The binder covers a surface made of an exposed strand, the neighboring strands and loops, and the side of a helix, where charged side chains mix with hydrophobic ones. This surface belongs to a ubiquitin-like domain-containing protein from Lactobacillaceae. Every structure and every change in binding described here is a computational prediction, with no measurement behind it.

Target sequence: MIVEERWIRLELIYQKQSLDLKIRRQMTVAQLDQRLKPLLRQQFGIQTAFQLRLWQRSQKFEGSIGDLAIGDGERLIVELVAN

Starting binder, a 94-residue minibinder: MSEEEIKKVEEQELLVLPSVPVQFSDNISLRLIRELFDREEAEEIGMNIPPWSIHLVFNYPDRSEYIPIYIKDKEEAKKLYEKLKKIFEELEKQ

Co-folded model of the target and the binder:
Amino acid sequence: MIVEERWIRLELIYQKQSLDLKIRRQMTVAQLDQRLKPLLRQQFGIQTAFQLRLWQRSQKFEGSIGDLAIGDGERLIVELVAN
Amino acid sequence: MSEEEIKKVEEQELLVLPSVPVQFSDNISLRLIRELFDREEAEEIGMNIPPWSIHLVFNYPDRSEYIPIYIKDKEEAKKLYEKLKKIFEELEKQ
Repeated sequence: MIVEERWIRLELIYQKQSLDLKIRRQMTVAQLDQRLKPLLRQQFGIQTAFQLRLWQRSQKFEGSIGDLAIGDGERLIVELVAN
Repeated sequence: MSEEEIKKVEEQELLVLPSVPVQFSDNISLRLIRELFDREEAEEIGMNIPPWSIHLVFNYPDRSEYIPIYIKDKEEAKKLYEKLKKIFEELEKQ
């Protein structure tokens, strides 16, 4: 019997800084981006637009998190949007 | 664990977990993470009271391995976490 996981544990990385997050799988990446804005400003000093990328994977980090083929402990890289 | 802590976990969709990182080598890092389960999660692993847990995450160049350690007694979990944290901090100094 497989128990459906409600949460996923991800590491969020910006340069040499990181945070460990526990995120509801039902959240979309768009919702996560919105929730992260104040957190990234407070913790990493990021005040500009950003995007999230899976570390060393070609899979795009988009849509519903629960639909992605990723597991606990995956790393997300915060990239500033170039201007 | 207080009722307030349980409600906070159950109501949130995003939590920041306490963690202690160690860079073991240029290509391998390790993180020690402390987590609080909500009531439903605790029941899924056979616990009547939401526990603290300790997680070890190993990051390799091509994958991560995630190892949970479930501890029924909150105070014992805190003691173990603090001991492991001291060990991790000593490793980071090297």

In the starting model, binder residues 13 to 17 run alongside target residues 20 to 24, joined by backbone hydrogen bonds. Mutations are always in the binder. Each is made in the working design, the best one so far, and judged against it.

Problem: What happens when Ile33Tyr puts an aromatic ring on the binder's third strand?

Solution: Predicted affinity is much lower. Ile33 rests against target Asp20, whereas the tyrosine variant cannot be placed reliably on the target. A compact, branched side chain may suit this spot better than a long ring, although the uncertain model cannot establish a clash. The starting binder remains the working design.

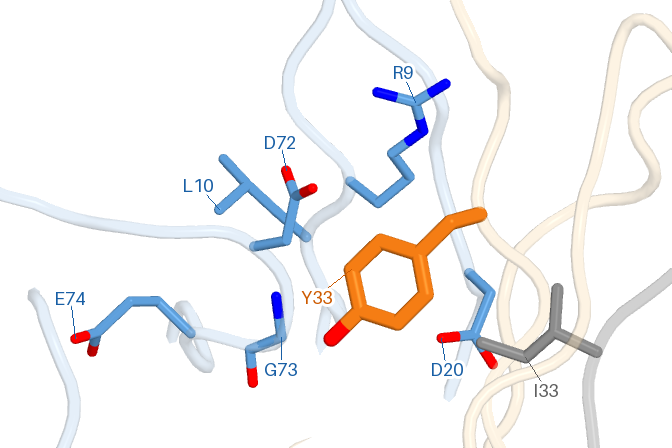
Ile33Tyr overlaid on the earlier pose near target Arg9, Asp20 and Asp72, with the old side chain gray, the new one orange and target residues blue. Dashes in these pictures mark polar contacts in a single prediction; the text counts only contacts that most of the models share.

Problem: How does the binder fare with Glu10Lys/Leu14Glu, in its first helix and first strand?

Solution: The pair is predicted to be strongly deleterious and is dropped. Before the change, Glu10 forms a backbone-mediated hydrogen bond with target Arg24, and Leu14 sits against target Leu21, Ile23 and Arg35. Afterward, no dependable binding arrangement emerges. Placing a carboxylate among hydrophobic side chains is a likely cost, but the charge reversal at position 10 could also contribute.

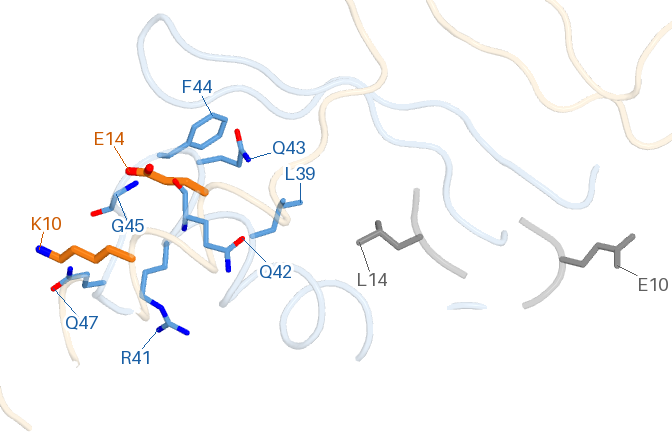
Glu10Lys/Leu14Glu superimposed on the earlier pose, with target residues including Leu39, Gln43 and Phe44.

Problem: What does Leu15Asp do on the binder's first strand?

Solution: This design underperforms badly in silico and is discarded. Leu15 lies against target Trp7 and Lys22 and pairs its backbone with that of Lys22. With aspartate, the model finds no trustworthy placement. Although lysine ends in a positive charge, its stem is hydrocarbon, so leucine probably suits both that stem and the tryptophan ring better than a short acid does.

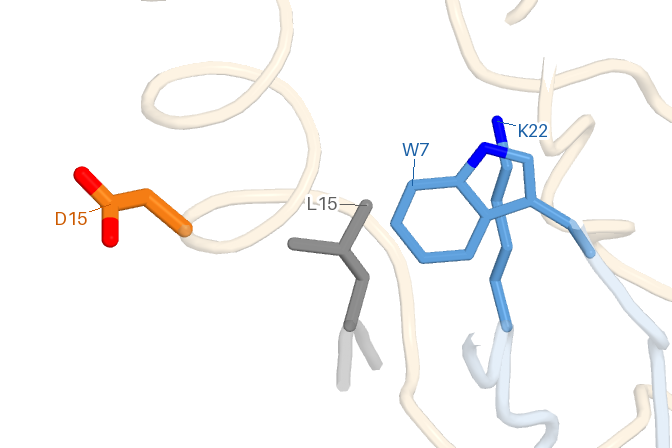
Leu15Asp overlaid on the earlier pose beside target Trp7 and Lys22.

Problem: What follows from Ile33Phe/Glu44Lys, in the third strand and second helix?

Solution: Predicted affinity is far lower, so neither mutation is kept. The binder docks differently, with Phe33 touching target Arg9, Leu21 and Lys22 as well as Asp20. Glu44 contacts target Val3, but Lys44 has no stable partner. A residue can thus gain neighbors while the design loses ground. Together with Ile33Tyr, this suggests that rings fit poorly at position 33, though Glu44Lys may share the blame.

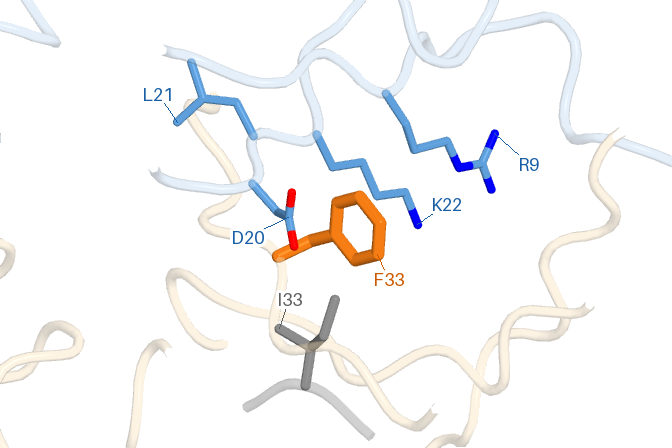
Ile33Phe with target Arg9, Asp20, Leu21 and Lys22, the old binder superimposed on the new pose.

Problem: What is the effect of Pro21Arg on the binder's second strand?

Solution: Predicted affinity is higher, and this becomes the working design. Pro21 has no lasting contact with the target, whereas arginine forms a salt bridge with target Glu11 and leans on Ser18. A long, positive side chain plausibly helps by reaching an acid that proline cannot engage. Contacts also shift elsewhere: binder Val16 meets target Leu19, while binder Leu17 and Ser19 lose their packing against target Asp20.

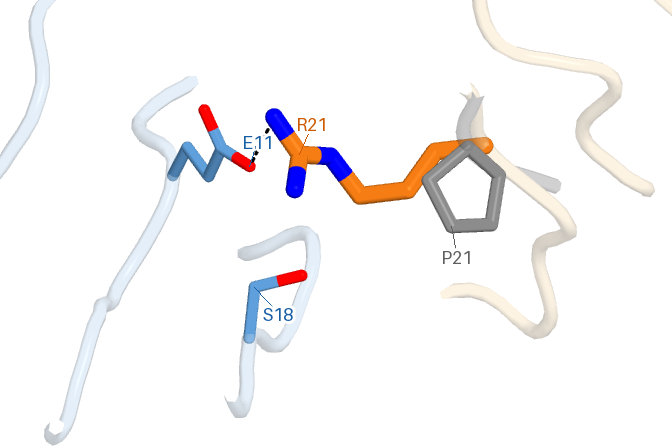
Pro21Arg with target Glu11 and Ser18.

Problem: How does Asp38Thr/Glu92Ala, in a loop and the third helix, compare?

Solution: The combination is predicted to be neutral and is not adopted. Asp38 hydrogen-bonds to target Trp7 and forms a salt bridge with Arg24, while Thr38 simply nestles against Trp7. Position 92 stays off the interface with either residue. The new packing may offset the lost polar contacts.

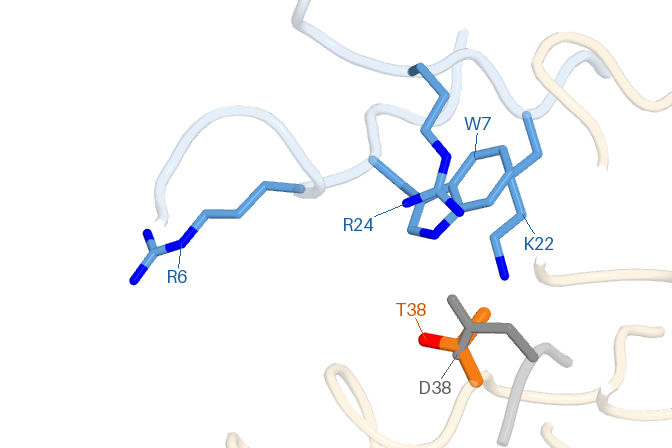
Asp38Thr near target Arg6, Trp7, Lys22 and Arg24.

Problem: What comes of Gln12Ala, in the loop before the first strand?

Solution: Predicted affinity is essentially unchanged, and the working design keeps Gln12. Both glutamine and alanine hydrogen-bond to target Arg24 through the backbone. That bond does not need the glutamine side chain, which likely explains why trimming it matters so little.

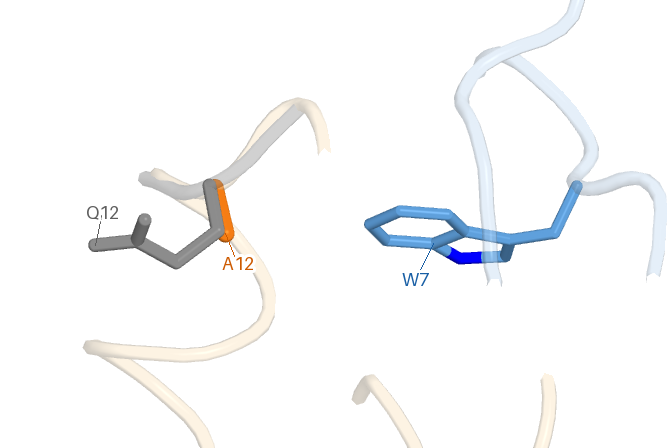
Gln12Ala near target Trp7.

Problem: How does the design respond to Arg34Met/Tyr60Leu, on the third and fourth strands?

Solution: It performs about equally in silico, and the pair is left behind. Neither arginine nor methionine at position 34 engages the target consistently. Tyr60 does not either, while Leu60 gains a backbone-mediated hydrogen bond to target Arg75. That addition brings no evident net benefit, and these side chains appear to contribute little directly.

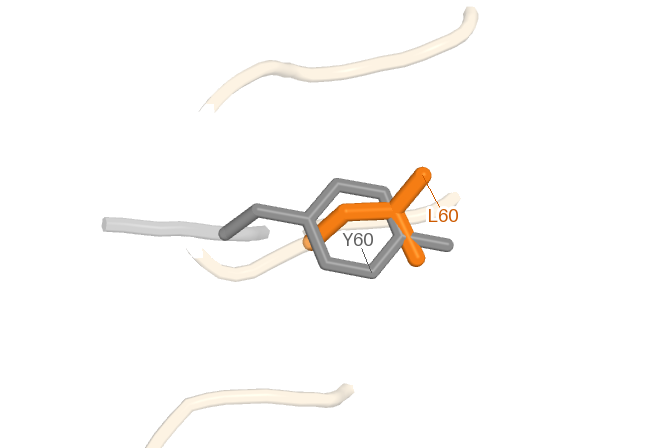
Tyr60Leu with the old binder superimposed on the new pose and no target residue near enough to draw.

Problem: What results from Leu14Gln/Leu36Tyr, on the first and third strands?

Solution: Predicted affinity is sharply lower, and both mutations are rejected. Leu14 fits among target Leu21, Ile23, Leu32 and Arg35, but Gln14 only grazes Lys22. Binder residues 10, 12 and 13 also lose their hydrogen bonds to target Arg24. Position 36 keeps its backbone-mediated bond to Lys22. Loss of a hydrophobic anchor at position 14 would fit both this design and the one carrying Leu14Glu, although neither tests that position alone.

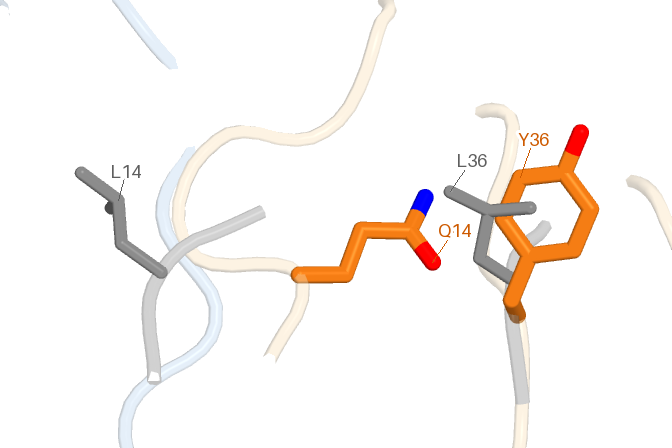
Leu14Gln/Leu36Tyr with the old binder overlaid on the new pose and no target residue within drawing range.

Problem: What happens with Arg21Lys/Asp38Thr, on the second strand and in the loop after the third?

Solution: This design outperforms the working design in silico and replaces it. Lys21 keeps the salt bridge to target Glu11 but gives up arginine's contact with Ser18. Thr38 again trades the bonds to target Trp7 and Arg24 for packing against Trp7. Elsewhere, binder Glu35 gains a salt bridge to target Lys22, and binder Ser19 settles against Asp20. Asp38Thr is predicted to be neutral alongside Glu92Ala, but neither of the present mutations is tested singly, so the credit belongs to the pair.

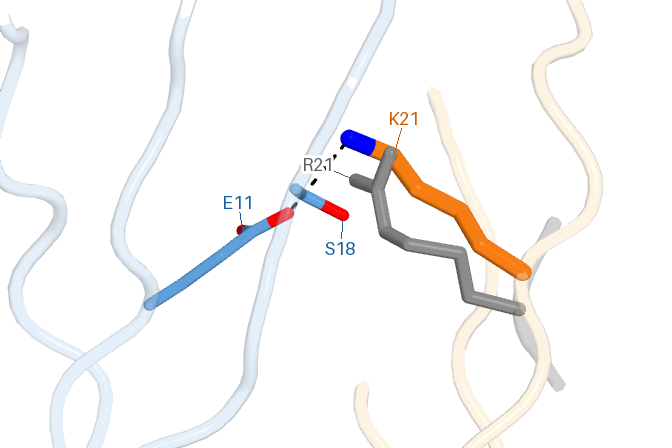
Arg21Lys with target Glu11 and Ser18.

Problem: How does Glu10Gln/Lys21His, in the first helix and second strand, affect the design?

Solution: It is predicted to be highly deleterious and is not retained. Gln10 preserves the backbone-mediated bond to target Arg24. His21, however, merely brushes target Glu11 and Ser18, and both lysine's salt bridge and binder Asn59's hydrogen bond to Glu11 disappear. Histidine is shorter and usually uncharged, which could explain the lost pairing. Removing the charge of Glu10 may add to the decline.

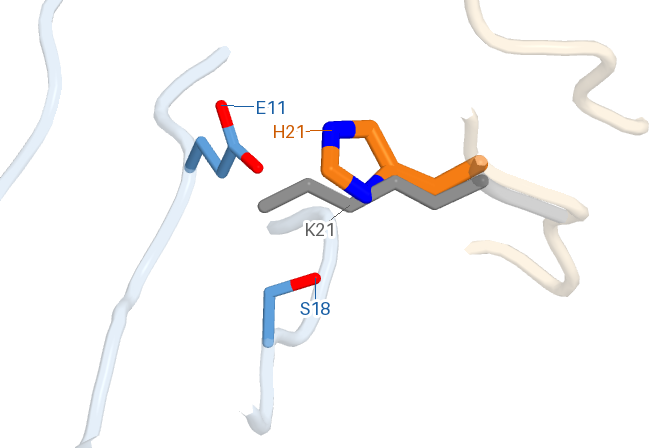
Lys21His beside target Glu11 and Ser18.

Problem: What does Asn59Thr change on the binder's fourth strand?

Solution: Predicted affinity is lower, so Asn59 stays. Asparagine hydrogen-bonds to target Glu11 and lies against Arg75, while threonine contacts Trp55 instead. Its shorter, branched side chain probably cannot stand in for the amide that reaches Glu11.

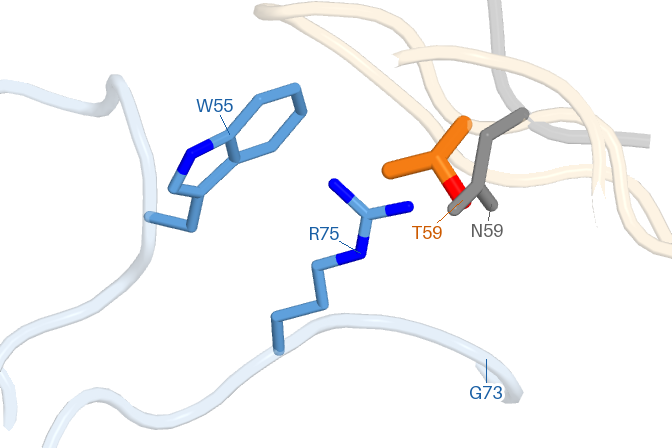
Asn59Thr near target Trp55, Gly73 and Arg75, with the old binder superimposed on the new pose.

Problem: What is the outcome of Glu35Leu on the third strand?

Solution: The variant underperforms in silico and is set aside. Glu35 forms salt bridges with target Arg9 and Lys22 and also rests against the lysine. Leu35 makes no persistent contact. This positive patch appears to favor an acid, and new hydrogen bonds elsewhere, such as binder Gln23 to target Arg75, do not make up the difference.

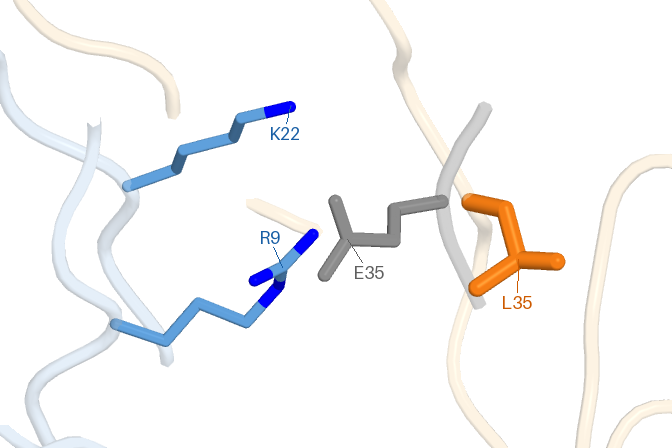
Glu35Leu with target Arg9 and Lys22.

Problem: How does Ser19Ala fare on the second strand?

Solution: The mutation is predicted to be deleterious, and Ser19 is retained. Serine sits against target Asp20 and hydrogen-bonds to it, whereas alanine scarcely reaches it. Binder Ile33 loses its contact with Asp20 too. The hydroxyl likely matters as a hydrogen-bond donor to the carboxylate.

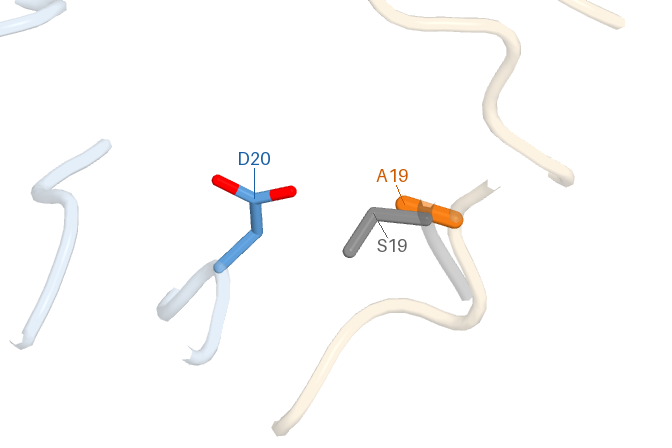
Ser19Ala next to target Asp20.

Problem: What does Arg63Gly do on the fifth strand?

Solution: Predicted affinity is lower, and the working design stands. The backbone-mediated hydrogen bond to target Arg75 survives, while a salt bridge elsewhere, from binder Glu40 to target Arg24, is lost. The local contacts do not explain the result. Glycine may loosen the strand, but that is conjecture.

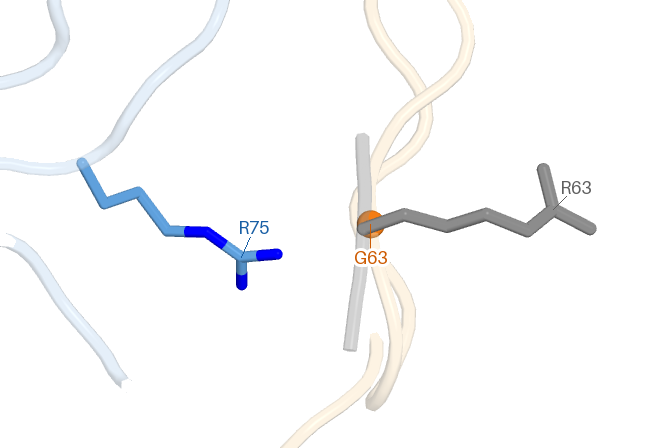
Arg63Gly near target Arg75.

Problem: What happens when Glu35Thr places a small polar residue on the third strand?

Solution: This design underperforms in silico and is not carried forward. Glutamate's salt bridges to target Arg9 and Lys22 give way to a glancing contact with Lys22. Since leucine also fares worse here, the site seems to need glutamate's charge and reach, which a hydroxyl cannot supply.

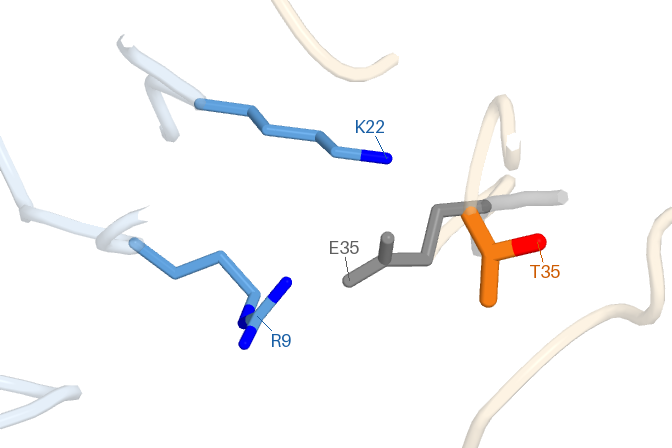
Glu35Thr with target Arg9 and Lys22.

Problem: What is the effect of Lys21Tyr on the second strand?

Solution: Predicted affinity is lower, so lysine remains. The salt bridge to target Glu11 vanishes, and tyrosine finds no regular partner. This single mutation supports the reading that positive charge matters here: arginine and lysine pair with Glu11, while proline, histidine and tyrosine do not.

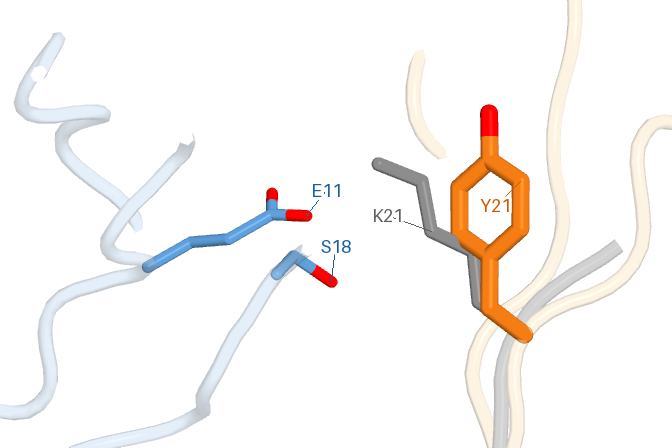
Lys21Tyr near target Glu11 and Ser18.

The best design overall carries Pro21Lys/Asp38Thr relative to the start. Its predicted affinity is much higher than that of the starting binder, and its interface is modelled with confidence.

Final binder: MSEEEIKKVEEQELLVLPSVKVQFSDNISLRLIRELFTREEAEEIGMNIPPWSIHLVFNYPDRSEYIPIYIKDKEEAKKLYEKLKKIFEELEKQ

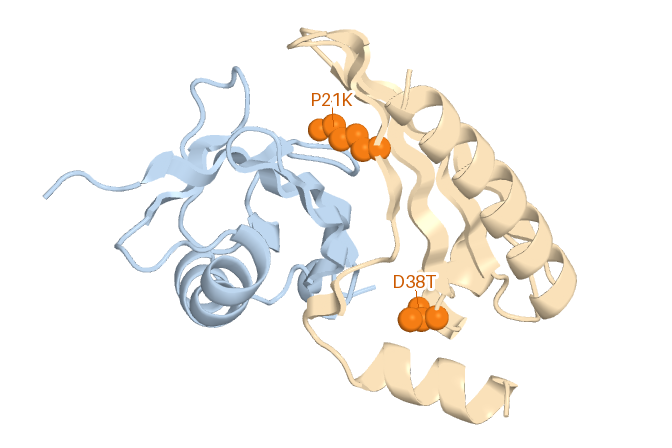
The whole final complex, with the target pale blue, the binder pale orange and the side chains at Pro21Lys/Asp38Thr as orange spheres.

Against this target, the predictions favor a binder that pairs its backbone with target residues 20 to 24 and supports that pairing with hydrophobic side chains. Binder Leu15 covers target Trp7 and Lys22, and binder Leu14 meets target Leu21 and Ile23, though the evidence for position 14 comes from paired mutations.

Around this core, the models favor matched charges and hydrogen bonds. Binder position 21 prefers lysine or arginine opposite target Glu11, and position 35 prefers glutamate opposite target Arg9 and Lys22. Binder Ser19 offers a hydroxyl to target Asp20, with the compact Ile33 alongside, and binder Asn59 offers an amide to target Glu11. Threonine at position 38 is accommodated against target Trp7, and positions 12, 34, 60 and 92 tolerate the substitutions tried.

The predictions argue against polar or acidic replacements for binder Leu14 and Leu15, aromatic rings at 21 and 33, uncharged residues at 35, alanine at 19, threonine at 59 and glycine at 63.